Side-chain swaps in a nanobody against a Streptomyces RelE toxin

Target sequence: MVWEHHAMNEFRRLRAIDPVGAKAAAAAVRALADDPRPEAAHASGASGYYRLHVDTWRILYRPDGDTITVHVLKVGRST

Starting nanobody: DVQLQASGGGSVQAGGSLRLSCVASQNISIFRSLGWYRQVPGSQRERVALIAKGVTGYAGSVEGRFTISRDNAKNSIYLQMNNLKPEDSAVYYCRALRSTEYWGQGTQVTVSS

Modelled complex:
Amino acid sequence: MVWEHHAMNEFRRLRAIDPVGAKAAAAAVRALADDPRPEAAHASGASGYYRLHVDTWRILYRPDGDTITVHVLKVGRST
Amino acid sequence: DVQLQASGGGSVQAGGSLRLSCVASQNISIFRSLGWYRQVPGSQRERVALIAKGVTGYAGSVEGRFTISRDNAKNSIYLQMNNLKPEDSAVYYCRALRSTEYWGQGTQVTVSS
Repeated sequence: MVWEHHAMNEFRRLRAIDPVGAKAAAAAVRALADDPRPEAAHASGASGYYRLHVDTWRILYRPDGDTITVHVLKVGRST
Repeated sequence: DVQLQASGGGSVQAGGSLRLSCVASQNISIFRSLGWYRQVPGSQRERVALIAKGVTGYAGSVEGRFTISRDNAKNSIYLQMNNLKPEDSAVYYCRALRSTEYWGQGTQVTVSS
């Protein structure tokens, strides 16, 4: 599991606002190691990118062999 | 549209347990996530627990003591609250998220020392 610098910075910022959601999102990201394409994930554009949805949290990631890279994190406004 | 009915609140001594229930008017499998919040008068409503597909999250103050669960067959969400403390006293609200959020009417929990 590899976190891009921008993605880790956004996670820390968003965790300060929504720590309960952050724990659920972190658990879902860790689970990608065992299931890189869960039901909660949708293909995002081209080239093997996916979006994982956890409550209002959205995680852009890319599986590449045994490695998963987290690129972007965002929280929607609807909660 | 979607209605949530919360119940199971009451009075209990510190160290006791309560189980909150929330029954939805529609199939709860349609929601992206389900959760519980609590509010003390004069304060902001705070998130207590979240259940989504395959994952849960808890506030640090309740972790290890509270368990969120769901029963799709009964259209119900639960909060099992163990080892209750006076600071857990609040009105507890269930919440369901789809394209928008839906809230229950609340159920009062009172924990005396």

The target was RelE, the mRNA-cutting toxin of a RelBE toxin-antitoxin system. The site combined a helical face (Val20, Lys23, Ala24, Ala27, Ala28), a strand (Leu52 to Val54) and loop residues including Asp18, Asp55, Ser78 and Thr79. All structures and binding outcomes here were predicted by computer, and none was measured. Numbering runs sequentially along each chain, without an antibody scheme. Each round made two swaps in the parent, meaning the best nanobody so far.

Round 1 combined S33Y and S99H. In CDR1, Ser33 hydrogen-bonded to and packed against the target's Asp55, while Ser99 in CDR3 grazed the target's Ser78. Computed binding went down sharply, and no reliable complex emerged. A tyrosine ring may not fit where serine met the carboxylate, though the histidine could have contributed.

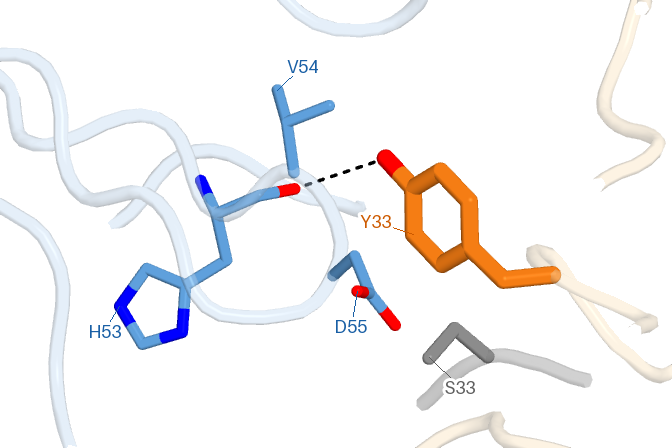
S33Y beside target His53, Val54 and Asp55, with the old side chain gray, the new one orange and target residues blue. In every panel, a dashed line is a polar contact in that particular model; some don't hold up in repeat predictions, and the text doesn't count them.

Round 2 tried L50V and R95N. Leu50 in CDR2 lay against the target's Ala24 and Asp55, and Arg95 in CDR3 formed a salt bridge with that same aspartate. The pair was predicted to be strongly deleterious, leaving the binding mode uncertain. Valine has less reach than leucine and asparagine has no charge, so both may have loosened the hold on Asp55.

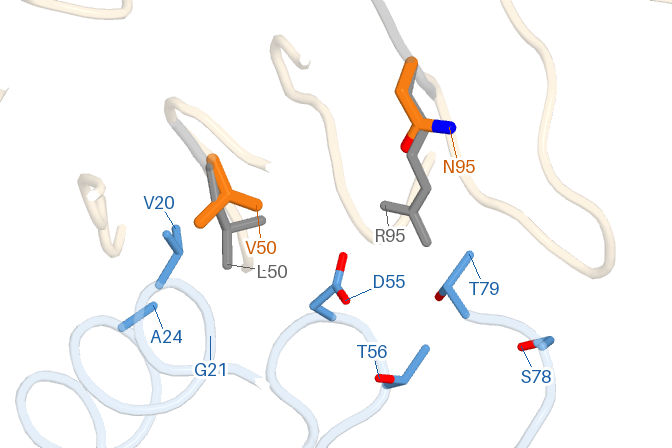
L50V and R95N on the parent's pose, near target Ala24 and Asp55.

Round 3 paired K53R with R95F. Lys53 in CDR2 packed and formed a salt bridge with the target's Glu39, and Arg95 paired with its Asp55. Computed binding fell steeply, with no dependable pose. Position 53 kept its charge, so the lost bridge at 95 seemed the likelier cause.

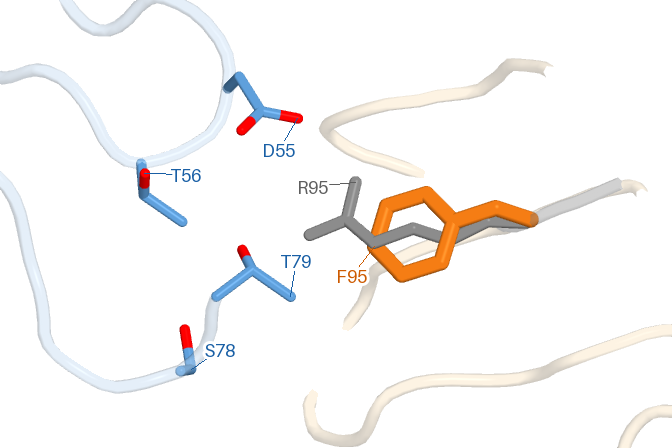
R95F on the parent's pose, near target Asp55, Thr56, Ser78 and Thr79.

In round 4 the swaps were A52R and A59I, both in CDR2. Ala52 just brushed the target's Val54 and Asp55, and Ala59 its Val20 and Lys23. The predicted effect was severely deleterious, and the nanobody could not be placed with confidence. Light contact need not mean spare room, and either larger residue may have crowded the interface.

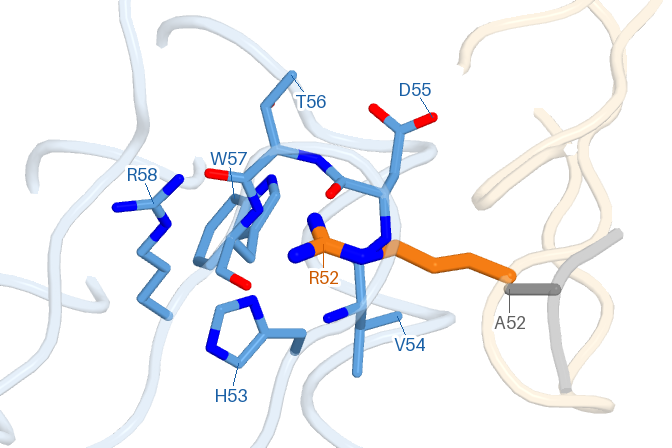
A52R on the parent's pose, beside target His53 through Arg58.

Round 5 brought back L50V, now with Y58Q. Leu50 touched the target's Ala24 and Asp55, and Tyr58 in CDR2 hydrogen-bonded through its backbone to the target's Lys23. Computed binding dropped a long way, without a trustworthy complex. Glutamine could in principle keep a backbone bond, which pointed to lost leucine packing or a role for the tyrosine ring in supporting the loop.

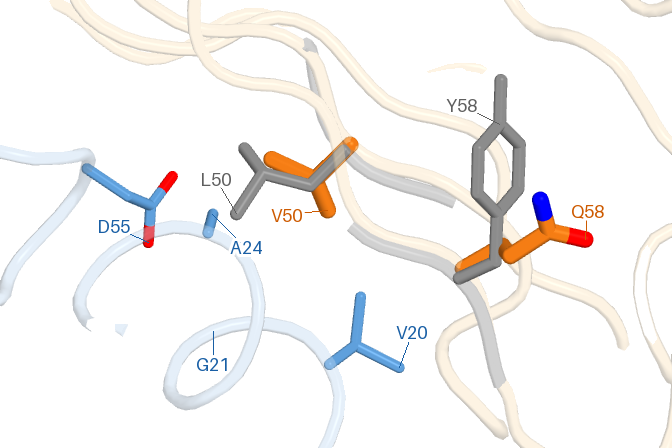
L50V and Y58Q on the parent's pose, near target Val20, Ala24 and Asp55.

Round 6 introduced S33H and V55F. Ser33 bonded to the target's Asp55, and the nanobody's Val55 in CDR2 rested on the helix at Ala24, Ala27 and Ala28. This was predicted to be highly deleterious, and no clear pose came out. Both swaps put rings in place of small side chains, so crowding at either was plausible.

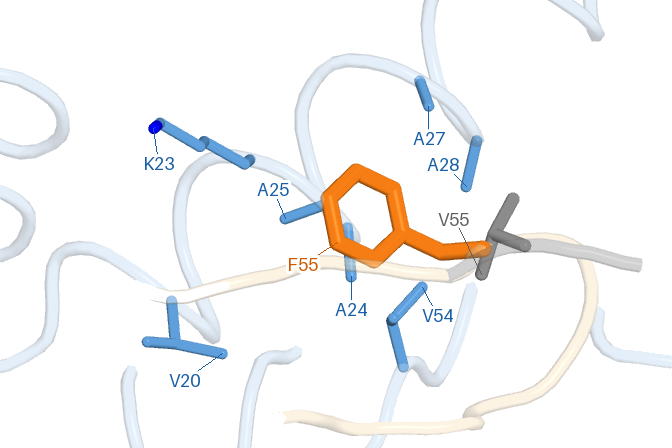
V55F on the parent's pose, near target Ala24, Ala27 and Ala28.

Round 7 tested L50H and Y58V, changing the leucine on the target's Ala24 and Asp55 and the tyrosine whose backbone met its Lys23. Computed binding went far down, with the docking unresolved. Histidine is more polar than leucine and valine lacks tyrosine's ring, but their effects could not be separated.

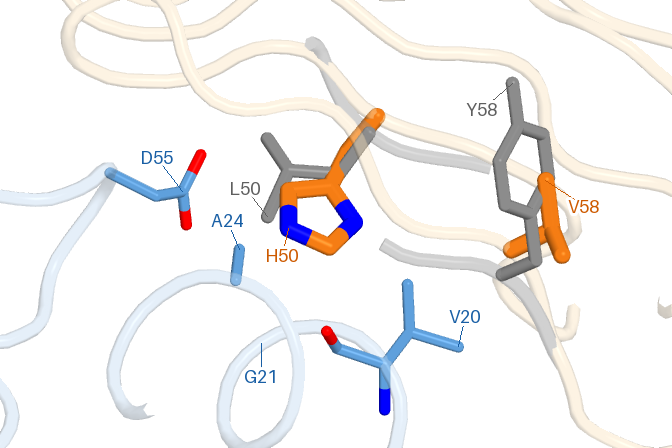
L50H and Y58V on the parent's pose, near target Val20, Ala24 and Asp55.

Round 8 made T56P and G57P in CDR2. Both old residues skimmed the target's Lys23 and Ala24, and Gly57 also its Val20. The prediction was strongly deleterious and gave no credible complex. Proline restricts the backbone and removes an amide hydrogen, so two in a row may have distorted this stretch.

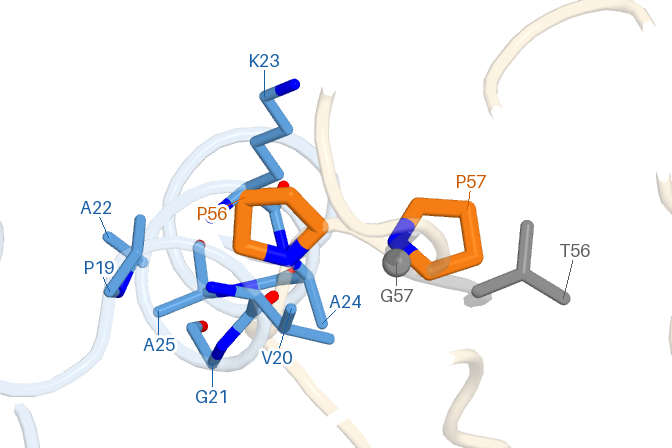
T56P and G57P on the parent's pose, beside target Pro19 through Ala25.

Round 9 combined L50E and G57Q. Leu50 packed on the target's Ala24 and Asp55, while Gly57 lay lightly along the helix. Computed binding declined heavily, and the pose was again uncertain. Glutamate would put a negative charge beside Asp55, a likely repulsion, and polar glutamine may have suited the helix poorly.

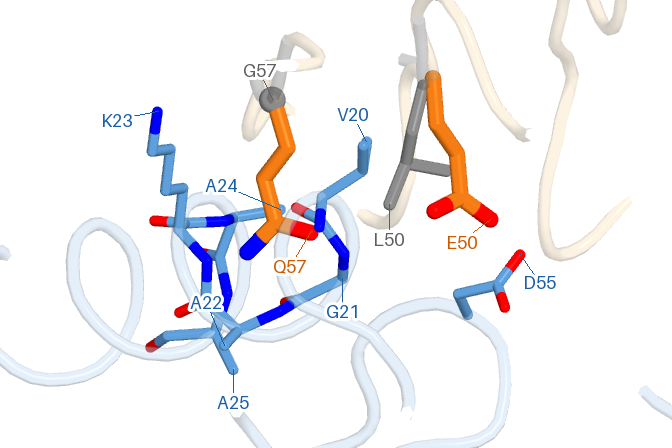
L50E and G57Q on the parent's pose, near target Val20, Ala24 and Asp55.

Round 10 joined G57I to Y58Q. Gly57 grazed the target's Val20, Lys23 and Ala24, and Tyr58 made its backbone bond to Lys23. A large deleterious effect was predicted, with no reliable placement. Isoleucine might have been too long, but every variant lacking Tyr58 had fared this way, so the blame remained open.

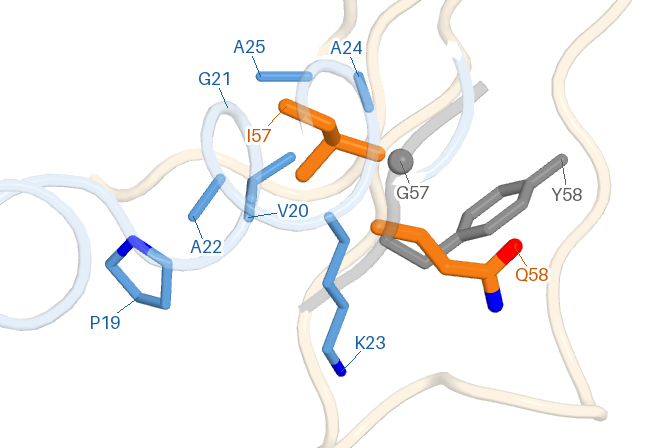
G57I and Y58Q on the parent's pose, beside target Pro19 through Ala25.

Round 11 tried S29L and V55I. Ser29 in CDR1 had no steady target contact, and Val55 sat on the target's Ala24, Ala27 and Ala28. Computed binding went down. Ile55 kept Ala24 and Ala28 but lost Ala27, Leu29 made no lasting contact, and the nanobody's Arg32 gained a hydrogen bond to the target's His53. These small shifts did not clearly explain the decline.

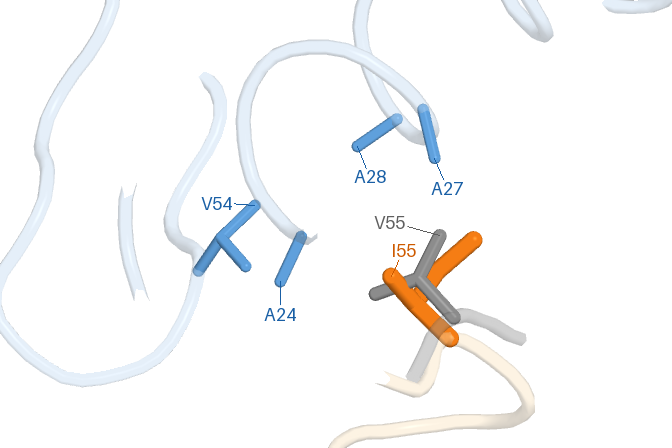
V55I near target Ala24, Ala27, Ala28 and Val54.

Round 12 paired K53N with G57V. Lys53 held the salt bridge to the target's Glu39, and Gly57 only brushed the helix. The pair was predicted to be beneficial and became the parent. Asn53 hydrogen-bonded to the backbone of the target's His53 and packed on its Val54, while Val57 packed on Val20, Lys23 and Ala24. The new contacts apparently outweighed losing the bridge, along with the nanobody's Leu50 contact to Ala24 and Val55 contact to Ala28. Neither swap could be credited alone.

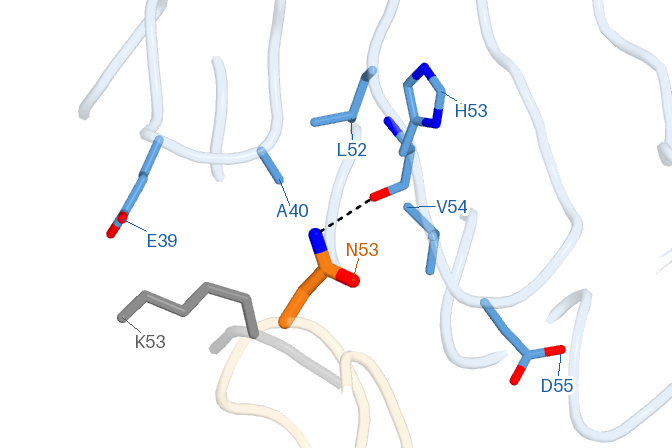
K53N near target Glu39, His53 and Val54.

Round 13 tested V57P and R95I. Val57 packed on the target's helix, and Arg95 bridged to its Asp55. Computed binding plunged, and no convincing pose remained. Proline at 57 and an uncharged residue at 95 had each accompanied such losses before, and either could have been responsible.

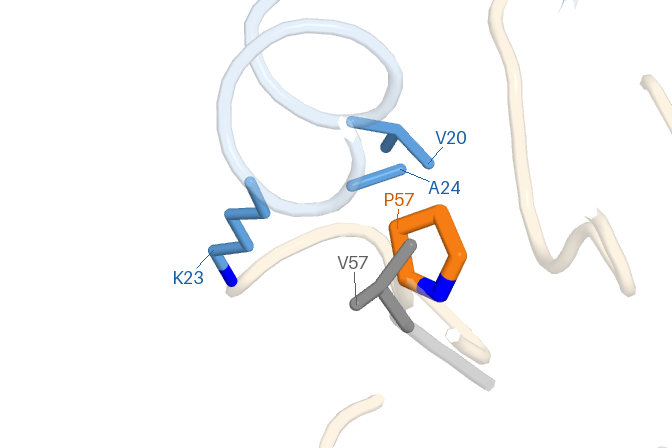
V57P on the parent's pose, near target Val20, Lys23 and Ala24.

Round 14 made N53F and L97R. Asn53 contacted the target's His53 backbone and Val54, and Leu97 in CDR3 packed on its Asp55. These were predicted to be strongly deleterious. Phe53 lost the hydrogen bond but touched the target's Ala28, Pro38, Ala40, Leu52 and Val54. Arg97 packed on Asp55 and Thr56 without forming a salt bridge. More contacts evidently did not mean a better fit, perhaps because the ring was too bulky or the new charge went unpaired.

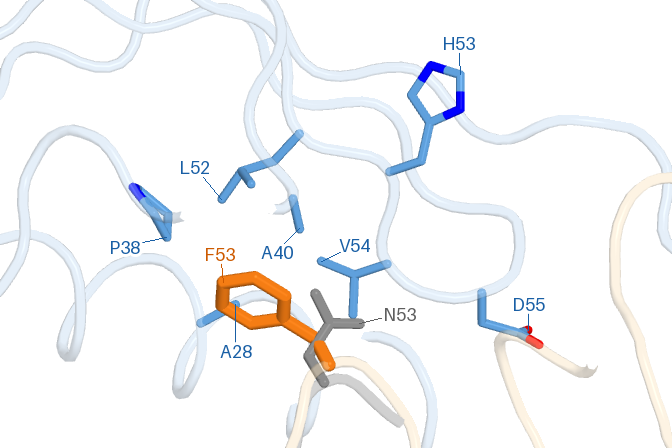
N53F near target Ala28, Pro38, Ala40, Leu52 and Val54.

Round 15 tried N53G and V57A, at the asparagine on the target's strand and the valine on its helix. The predicted effect was about neutral, and the parent stayed. Gly53 made only glancing contacts, and Ala57 kept the target's Lys23 and Ala24 but lost Val20. The nanobody's Ala52 now packed on the target's Val54 and Asp55, perhaps compensating, although its Arg32 came near the like-charged target Arg58. The Asn53 hydrogen bond therefore seemed dispensable.

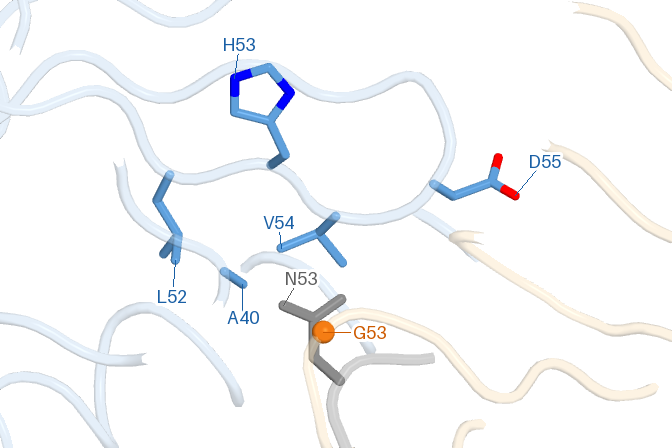
N53G near target Ala40, His53 and Val54.

Round 16 combined V55I and S99K. Val55 lay on the target's Ala24 and Ala27, and Ser99 skimmed its Ser78 and Thr79. Computed binding went up, and both swaps were kept. Ile55 packed on Ala27 and Ala28, Lys99 had no steady contact, and the nanobody's Arg32 gained a hydrogen bond to the target's His53. That bond and V55I had also appeared in round 11, where computed binding fell, so the difference may have come from the reworked CDR2 or the accompanying swap.

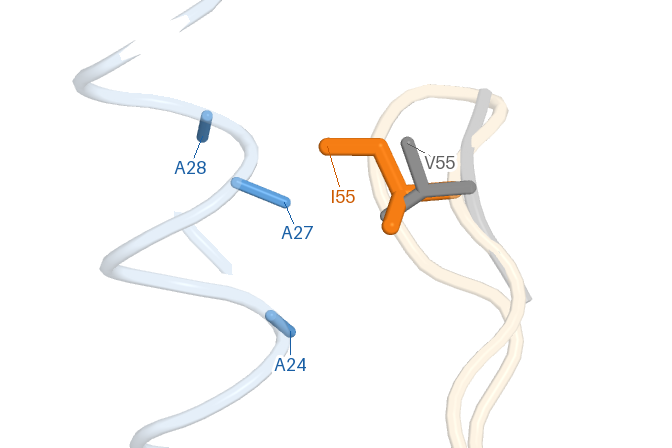
V55I near target Ala24, Ala27 and Ala28.

The best design overall carried K53N, V55I, G57V and S99K. Its predicted binding was far better than the start's, with moderate confidence in the modelled interface.

Final nanobody: DVQLQASGGGSVQAGGSLRLSCVASQNISIFRSLGWYRQVPGSQRERVALIANGITVYAGSVEGRFTISRDNAKNSIYLQMNNLKPEDSAVYYCRALRKTEYWGQGTQVTVSS

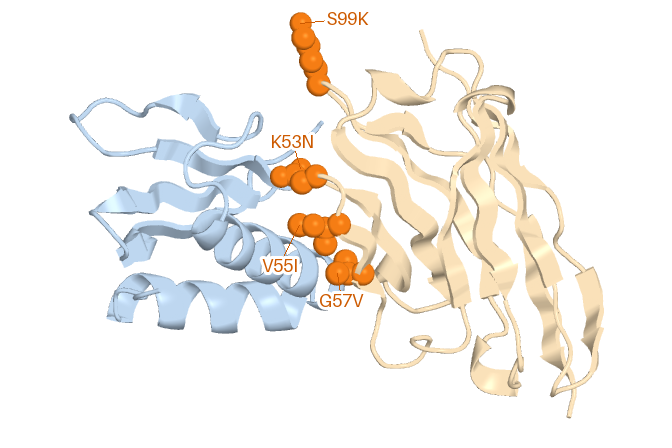
The final complex, with the target pale blue, the nanobody pale orange and changed side chains as orange spheres.

The predictions favored a binder that surrounded the target's Asp55, using salt bridges from Arg47 and Arg95, a hydrogen bond from small Ser33, a backbone contact from Arg32, and packing from Leu50 and Leu97. The nanobody's Arg47 also paired with the target's Asp18, and its Glu63 and Tyr58 backbone engaged the target's Lys23. On the alanine-rich helix, the predictions favored modest aliphatic side chains: isoleucine or valine at binder position 55, depending on context, and valine or alanine at 57. Position 53 did well with a small residue such as asparagine or glycine, and the bridge to the target's Glu39 was expendable.

They disfavored variants with rings at binder positions 33, 53 or 55, bulk at 52 and 59, prolines at 56 and 57, or replacements for Leu50, Tyr58, Arg95 or Leu97. Since every swap came with a partner, these cautions applied most firmly to the pairs tested.